An antibody Fv against a Stenotrophomonas zinc-finger protein

A tryptophan on a short helix stands out among the cysteines and acidic residues of this binding site. It belongs to the target, a transcription factor zinc-finger domain-containing protein from Stenotrophomonas, of which the sequence shown may be one domain.

Target sequence: MICPRCEQGEVLKAQVKERGVQIFVCDECDAVWFSFAAIGVSPFRDLERYLEEISVAPSWESISVDRHE

Starting antibody: VH: QVQLVQSGAEVKKPGSSVKVSCKASGGSFRNSAISWVRQAPGQGLEWMGGIVLRFGTPNYAQKFQGRVTITADESTSTAYMELSSLRSEDTAVYYCARRFLGLLSLRLGVKKRAFIWGQGTTVTVSS VL: QSALTQPASVSASPGQSITISCTGTSSLIGDDNTVSWYQQHPGKAPKLLIFDDSKRISGVSHRFSGSKSGNTASLTISGLQAEDEADYYCASPLSDPEQVFGTGTKVTVL

A model of the two together, with the target as the first chain:
């Protein structure tokens, strides 16, 4: 799915490794959503801010990306 | 929405300086690569320089090295380009352009995405 | 910057197809670099049409298509319409934030 916020990135299904939380994240602009139905021009947070809010290292190494889903 | 809004048109005398602003909205400003491009009347697009905000160090085209200064202010989500020692041939439309460069795009590494552009700022240099 | 070469102009009648070439070195249009295409109407900012060699931005007509073979990228406009009369630029990244632009092509609809 093409990211509705930046119109260039792909929205990927991913997991926050330390928490097992499933997210949807744009691979270009880092927009984060928690469900497929919520994906829109206004994300919940950007990835770095979201990780900081849940006390997870704000690094791409904290994320496991699933390019098939 | 992802948007770039530039400062208004300017008329300048030779030898002076101009500073153009570019306010970004939508997404984290820190996750930006900002590029400055100009277009003289009837001419093509000319890259002047830019900045990757996460890294903080500007890059300049060799032609403009020493005359152009690119800065950014994260608190206002605004990038700036200043061109000094203006000449009549600096009369042009000046554009800022933005590409996202967030945590995942850095990890995934492939430059597949293009810049989005501001509306342009006309700078006229005349005596 | 002049390292990406486009024809200076191309013209055709409404309904016809045209192709604009963009030729450069393997470091600009090779396997590791992707090409974007911009449309610019007079007095307006460049508008992104195509990124990643062939992907259309949302809202861009399927009459616009992009491709790349070897060191040449191509933009094809099928079913040419009056509003397609504009300047077209290819672009290729080197490293962020740098871009290299093509020489530009003026499309005239006859």
């Amino acid at each position: 799915m093409i990211c509705p916020r930046c119109e260039q990135g792909e929205v990927l299904k991913a997991q926050v490794k330390e928490r097992g939380v499933q997210i949807f994240v744009c691979d270009e602009c880092d927009a984060v959503w928690f469900s497929f139905a919520a994906i829109g021009v206004s994300p919940f947070r950007d990835l770095e801010r979201y990780l900081e809010e849940i006390s997870v290292a704000p690094s791409w190494e904290s994320i496991s990306v699933d390019r098939h889903e | 929405q992802v948007q770039l809004v530039q400062s208004g048109a300017e008329v300048k005398k030779p030898g002076s300086s101009v500073k153009v602003s570019c306010k970004a909205s939508g997404g984290s400003f820190r996750n930006s690569a900002i590029s400055w491009v100009r277009q003289a009347p009837g001419q093509g697009l000319e890259w002047m320089g830019g900045i990757v905000l996460r890294f903080g160090t500007p890059n300049y085209a060799q032609k403009f090295q020493g005359r152009v200064t690119i800065t950014a202010d994260e608190s206002t989500s605004t990038a700036y380009m200043e061109l000094s020692s203006l000449r009549s041939e600096d009369t042009a439309v000046y554009y800022c352009a933005r590409r996202f460069l967030g945590l995942l795009s850095l990890r995934l590494g492939v430059k597949k995405r293009a810049f989005i552009w501001g509306q342009g700022t006309t700078v006229t240099v005349s005596s | 910057q002049s390292a990406l070469t486009q024809p200076a102009s191309v013209s055709a009648s409404p309904g016809q197809s045209i192709t604009i070439s963009c030729t450069g070195t393997s470091s600009l249009i090779g396997d590791d670099n992707t090409v974007s295409w911009y449309q610019q109407h007079p007095g307006k900012a460049p508008k992104l049409l195509i990124f990643d060699d062939s992907k259309r931005i949302s809202g861009v007509s399927h009459r616009f298509s992009g491709s790349k073979s070897g060191n040449t990228a191509s933009l094809t406009i099928s079913g040419l319409q009056a509003e397609d009369e504009a300047d077209y630029y290819c672009a290729s990244p080197l490293s962020d934030p740098e871009q290299v632009f093509g020489t530009g092509t003026k499309v005239t609809v006859l």

All structures and changes in binding described here come from a computer model that evaluates predicted interfaces; none is measured. Antibody residues carry H: or L: for the heavy or light chain and are numbered sequentially along each chain. Target residues have no prefix.

At the start, CDR-H3 makes most of the contacts, reaching Q8, the stretch from V25 to D30, and the tryptophan, W60. H:R30 and H:R54 form salt bridges with E48. Each mutant is compared with the template, the best design up to that point.

1. L:I57K replaces a CDR-L2 isoleucine that only grazes E7 and Q8. The substitution is expected to enhance affinity, and the mutant becomes the template. The lysine forms a salt bridge with E7, which probably outweighs the loss of two CDR-H3 hydrogen bonds to the target backbone.

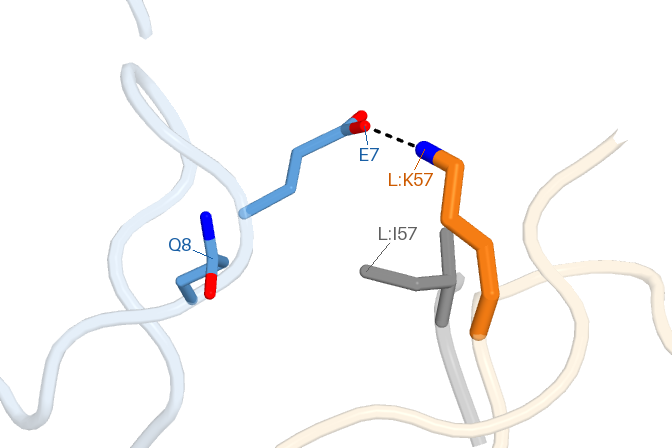
L:I57K beside E7 and Q8, with the old side chain gray, the new one orange and target residues blue. Throughout, dashed lines are the polar contacts of just the one model drawn; only those that persist from model to model count as bonds in the text.

2. H:R107Y changes a CDR-H3 arginine that rests against W60, close to the like charge of R67. Predicted affinity is about the same, so the template stays. Tyrosine keeps the W60 contact and adds none, suggesting that relief of the repulsion is worth little by itself.

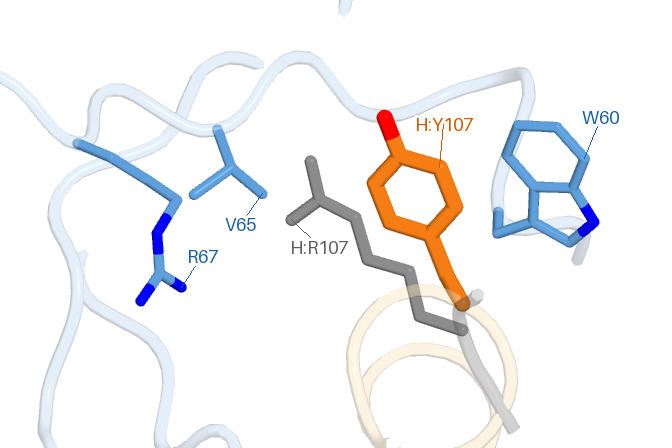
H:R107Y with W60, V65 and R67.

3. In CDR-H3, H:R113P replaces an arginine that lies against Q8 and E28 and forms salt bridges with D27 and E28. It is expected to reduce affinity and is dropped. Proline makes only a backbone hydrogen bond to Q8. New backbone bonds elsewhere in the loop apparently cannot make up for the lost charge pairing.

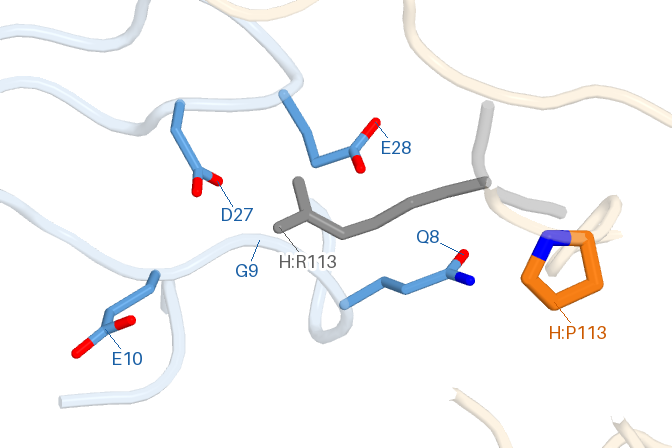
H:R113P with Q8, D27 and E28.

4. H:R99F substitutes phenylalanine for a CDR-H3 arginine that, in this template, only brushes E28. The model predicts reduced affinity, and the arginine stays. The mutant cannot be placed reliably on the target, so its contacts offer no explanation.

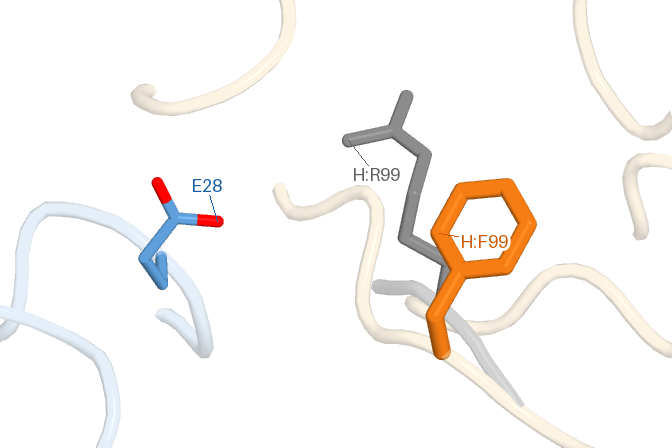
H:R99F beside E28.

5. H:F100W enlarges a CDR-H3 ring that sits against E28 and C29. Affinity is expected to remain much the same, and the template is retained. Tryptophan also reaches C6, but H:V2 loses its own contact there, so the packing may simply be redistributed.

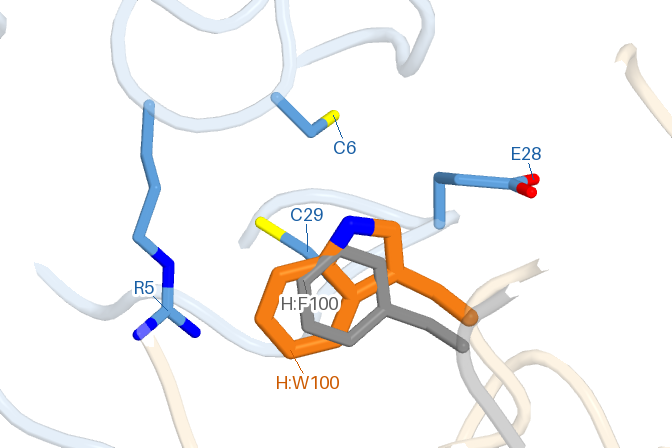
H:F100W with R5, C6, E28 and C29.

6. H:L103I, H:L104P, H:L108F and H:R113F alter CDR-H3 together. H:L103 touches L47, E48 and P58 through W60, H:L104 touches V25, D27 and L47, and both hydrogen-bond to D30 through the backbone. H:L108 has no steady partner, while H:R113 pairs with D27 and E28. The set is expected to reduce affinity greatly and is discarded. No dependable structure emerges. Proline's lack of a backbone NH and the loss of the arginine's charge are plausible causes, though neither is isolated.

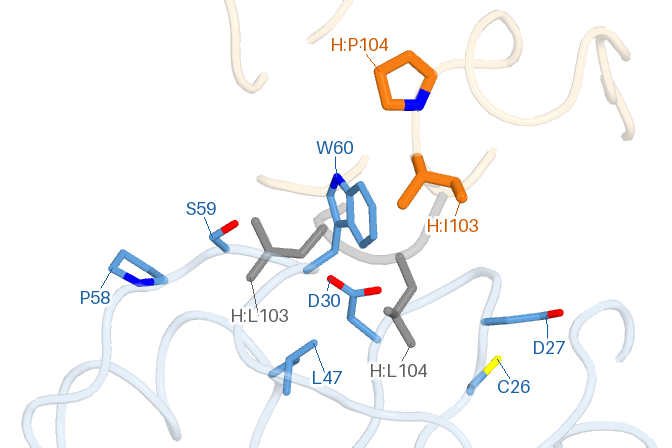
H:L103I and H:L104P laid onto the template's pose, with D27, D30, L47 and W60.

7. H:R99Y returns to the arginine at the edge of E28. Reduced affinity is predicted, and the template stands. Tyrosine finds no lasting contact, and packing shifts elsewhere. Since both aromatic replacements fare poorly, a positive charge near E28 probably matters more than the faint contact suggests.

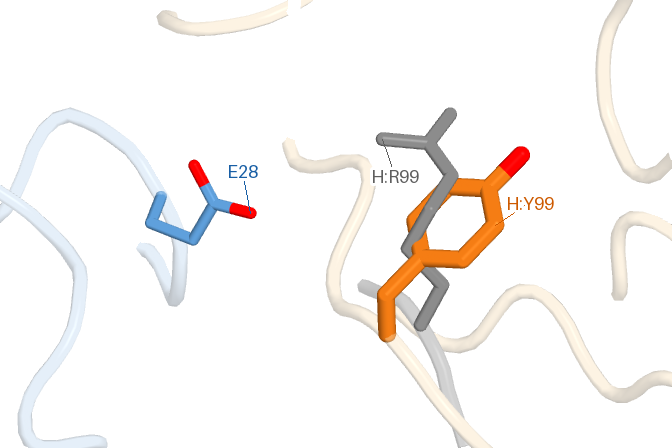
H:R99Y beside E28.

8. L:F51R replaces a framework phenylalanine that leans on Q8. Computed affinity hardly moves, and the substitution is not kept. Arginine preserves the packing and hydrogen-bonds to the Q8 backbone, but the salt bridge from L:K57 to E7 disappears. Gains and losses may cancel.

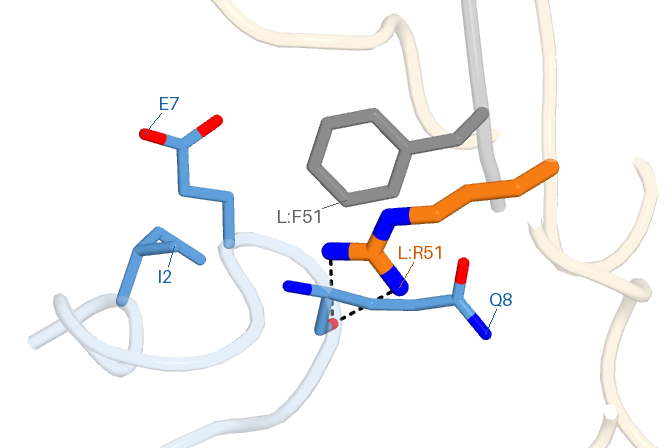
L:F51R with I2, E7 and Q8.

9. H:L103Y and H:R107V change two residues that touch W60, the leucine also meeting D30, L47, E48, P58 and S59. The pair is expected to reduce affinity and is set aside. Tyrosine gains hydrogen bonds to the backbone of P58 and S59 but leaves L47, while valine still touches W60. Poorer hydrophobic fit is a possible reason, though either substitution could be responsible.

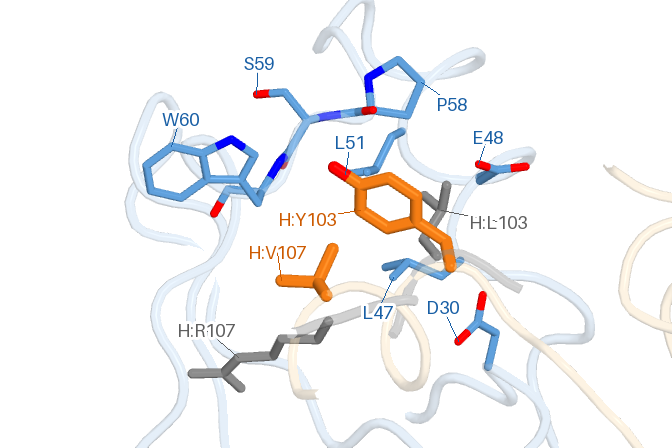
H:L103Y and H:R107V with D30, L47, E48, P58, S59 and W60.

10. H:L106I alters a CDR-H3 leucine that skims W60, and L:F51Y adds a hydroxyl to the ring on Q8. Together they reduce predicted affinity, so neither is kept. Isoleucine has no steady contact, tyrosine stays on Q8, and other residues gain contacts. These changes do not readily explain the decline.

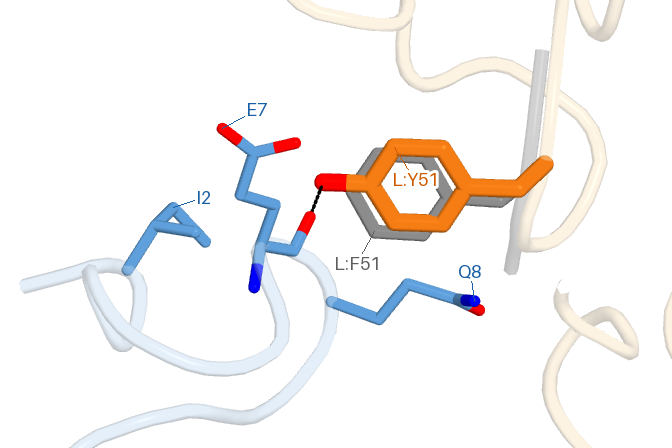
L:F51Y with I2, E7 and Q8.

11. H:R107W puts tryptophan in place of the arginine that meets W60 near R67. This is expected to enhance affinity, and it enters the template. The indole spreads across L47, P58, S59, W60 and I63, taking over some contacts from H:L103. Because tyrosine also removes the charge yet brings no gain, broader coverage of this largely nonpolar patch is the likely reason.

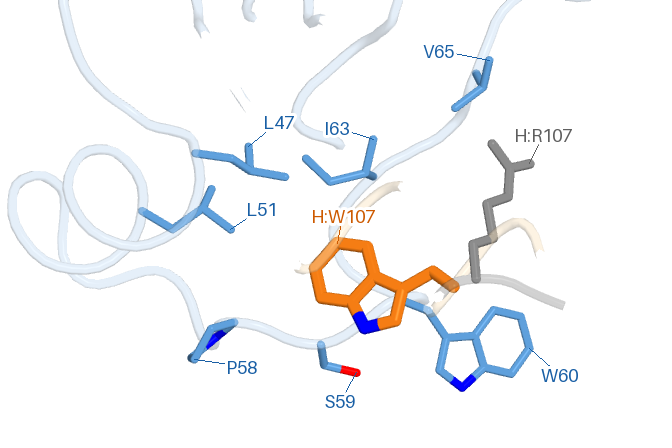
H:R107W with L47, P58, S59, W60 and I63.

12. H:F100W is combined with H:L103I. The phenylalanine now touches C6, E28 and C29, while the leucine touches E48 and bonds to D30 through its backbone. No appreciable change in affinity is expected, and the template holds. The new residues preserve all these contacts. Isoleucine adds L47 as H:W107 loses I63, perhaps an even trade.

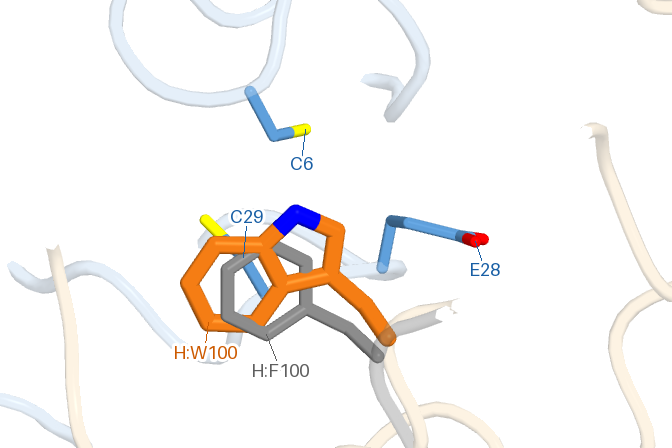
H:F100W with C6, E28 and C29.

13. H:G27S, H:S28A and H:R30G in CDR-H1 accompany L:F51W. Beforehand, H:G27 grazes R5 and D46, H:S28 hydrogen-bonds to D46, H:R30 forms a salt bridge with E48, and L:F51 rests on Q8. A large reduction in affinity is predicted, and all four are dropped. The new serine bonds to R5 and tryptophan keeps Q8, but the D46 bond and that E48 bridge vanish. Their loss is a likely cause, although the individual effects cannot be separated.

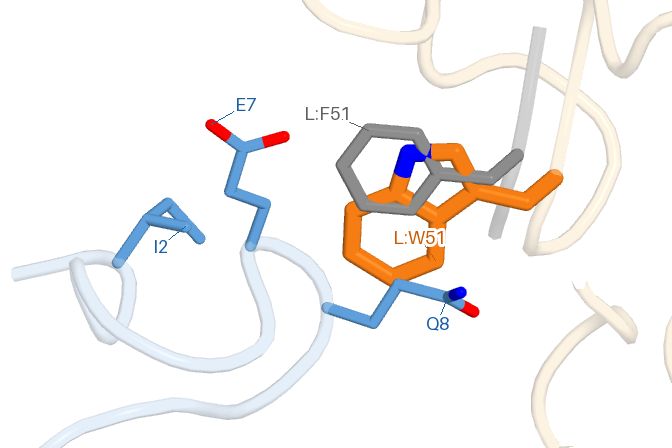
L:F51W with I2, E7 and Q8.

14. H:F100A, H:G102A, H:S105G and L:F51E come together. H:F100 covers C6, E28 and C29, H:G102 and H:S105 lightly touch the acidic stretch around E28, and L:F51 meets Q8. The combination is expected to reduce affinity sharply and is not adopted. Its binding geometry is uncertain, so any reason is tentative: it removes two packing rings and adds negative charge near an acidic surface.

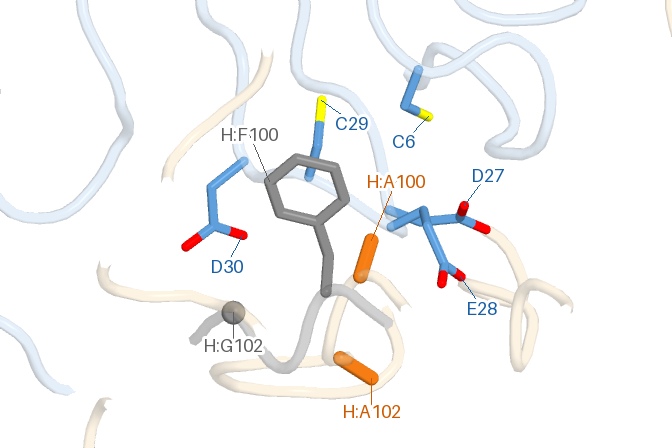
H:F100A and H:G102A laid onto the template's pose, with C6, E28, C29 and D30.

15. H:S105A removes the hydroxyl from a CDR-H3 serine in marginal contact with D27, E28 and D30. Enhanced affinity is predicted, and the template takes the alanine. It only grazes D27 and D30, so no new contact accounts for the gain. Alanine may favor the bound loop shape or cost less to desolvate.

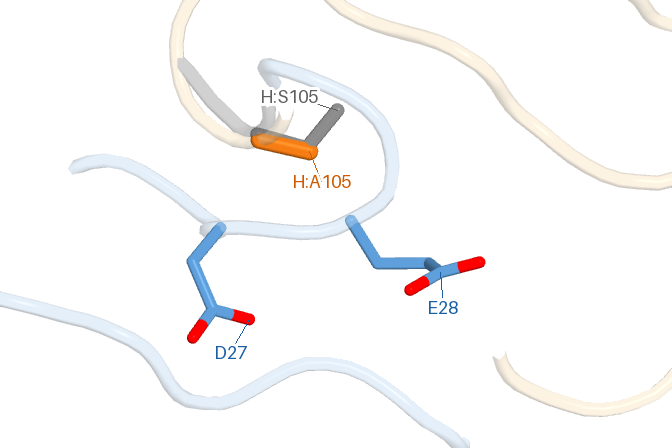
H:S105A beside D27 and E28.

16. H:V110N replaces a CDR-H3 valine lying against D27, and L:S58N a CDR-L2 serine that scarcely reaches E7. The pair is expected to enhance affinity, and both are carried forward. H:N110 hydrogen-bonds to the backbone and side chain of D27, L:N58 bonds to E7, and H:G102 gains a backbone bond with E28. Amide donors plausibly suit these acidic partners, though each one's share is unknown.

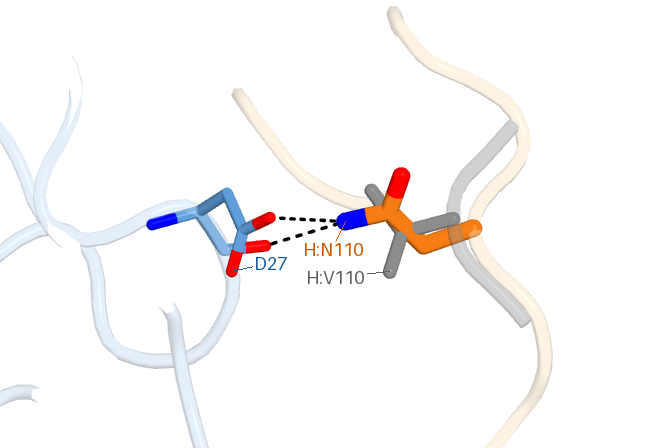
H:V110N beside D27.

17. H:L104V and H:L108F join the reversion L:N58S and, in CDR-L3, L:P97T. In the template, H:L104 contacts V25, D27 and D30, H:L108 touches W60, L:N58 bonds to E7, and L:P97 has no steady partner. The model predicts enhanced affinity, making this the new template. Valine preserves the leucine's contacts, while phenylalanine spans W60, I63 and V65. Serine gives up the E7 bond, and threonine remains unengaged. The wider aromatic packing is a plausible contributor, but no mutant tests it alone.

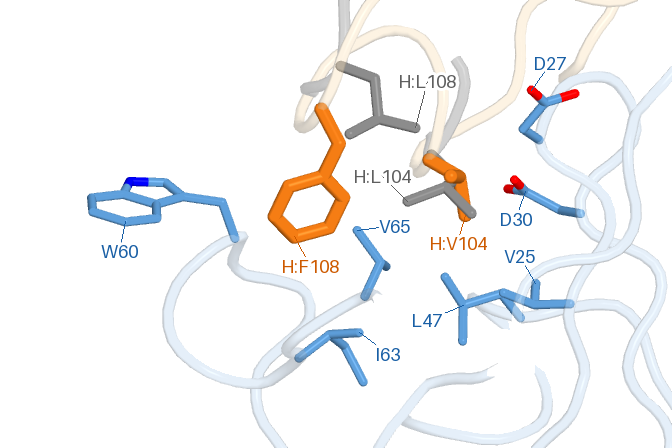
H:L104V and H:L108F with V25, D27, D30, W60, I63 and V65.

18. H:R113N and H:A114F change CDR-H3 neighbors that both hydrogen-bond to Q8, the arginine also pairing with D27 and E28. They are expected to reduce affinity, and the template is unchanged. Phenylalanine settles against E7 and Q8, but asparagine holds no steady contact. As with proline at H:113, the missing salt bridges are the probable cost.

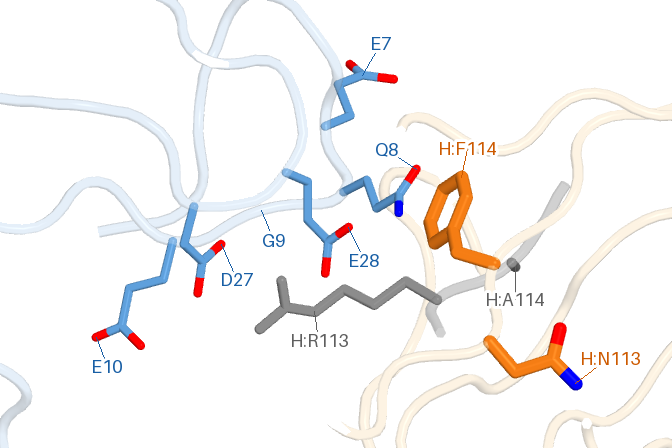
H:R113N and H:A114F with E7, Q8, D27 and E28.

The best design overall is mutant 17, which has a confidently modelled interface and is expected to bind far more strongly than the starting antibody. It carries H:L104V, H:S105A, H:R107W, H:L108F, H:V110N, L:I57K and L:P97T.

Final antibody: VH: QVQLVQSGAEVKKPGSSVKVSCKASGGSFRNSAISWVRQAPGQGLEWMGGIVLRFGTPNYAQKFQGRVTITADESTSTAYMELSSLRSEDTAVYYCARRFLGLVALWFGNKKRAFIWGQGTTVTVSS VL: QSALTQPASVSASPGQSITISCTGTSSLIGDDNTVSWYQQHPGKAPKLLIFDDSKRKSGVSHRFSGSKSGNTASLTISGLQAEDEADYYCASPLSDTEQVFGTGTKVTVL

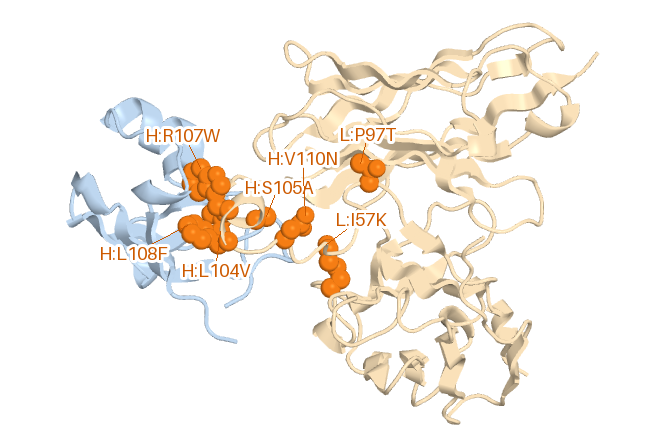
The final complex, with the target pale blue, the antibody pale orange and side chains that differ from the start as orange spheres.

Against this target, the predictions favor positive side chains facing the acidic residues: H:R113 at D27 and E28, H:R99 at E28, H:R30 and H:R54 at E48, and L:K57 at E7. Around W60 they favor broad aromatic coverage, from tryptophan at H:107 and, less certainly, phenylalanine at H:108.

Between these regions, the favored designs keep an aromatic ring at H:100 against C6, E28 and C29, aliphatic residues at H:103 and H:104 whose backbones bond to D30, and alanine at H:105. Asparagine at H:110 has weaker support, since it enters as part of a pair and its D27 bonds are not evident in the final model.

The predictions disfavor aromatic replacements for H:R99 and combinations that remove H:R113, put proline at H:104, strip the polar side chains from CDR-H1, or remove the rings at H:100 and L:51. An added contact appears to offer little when it displaces one that the antibody already makes.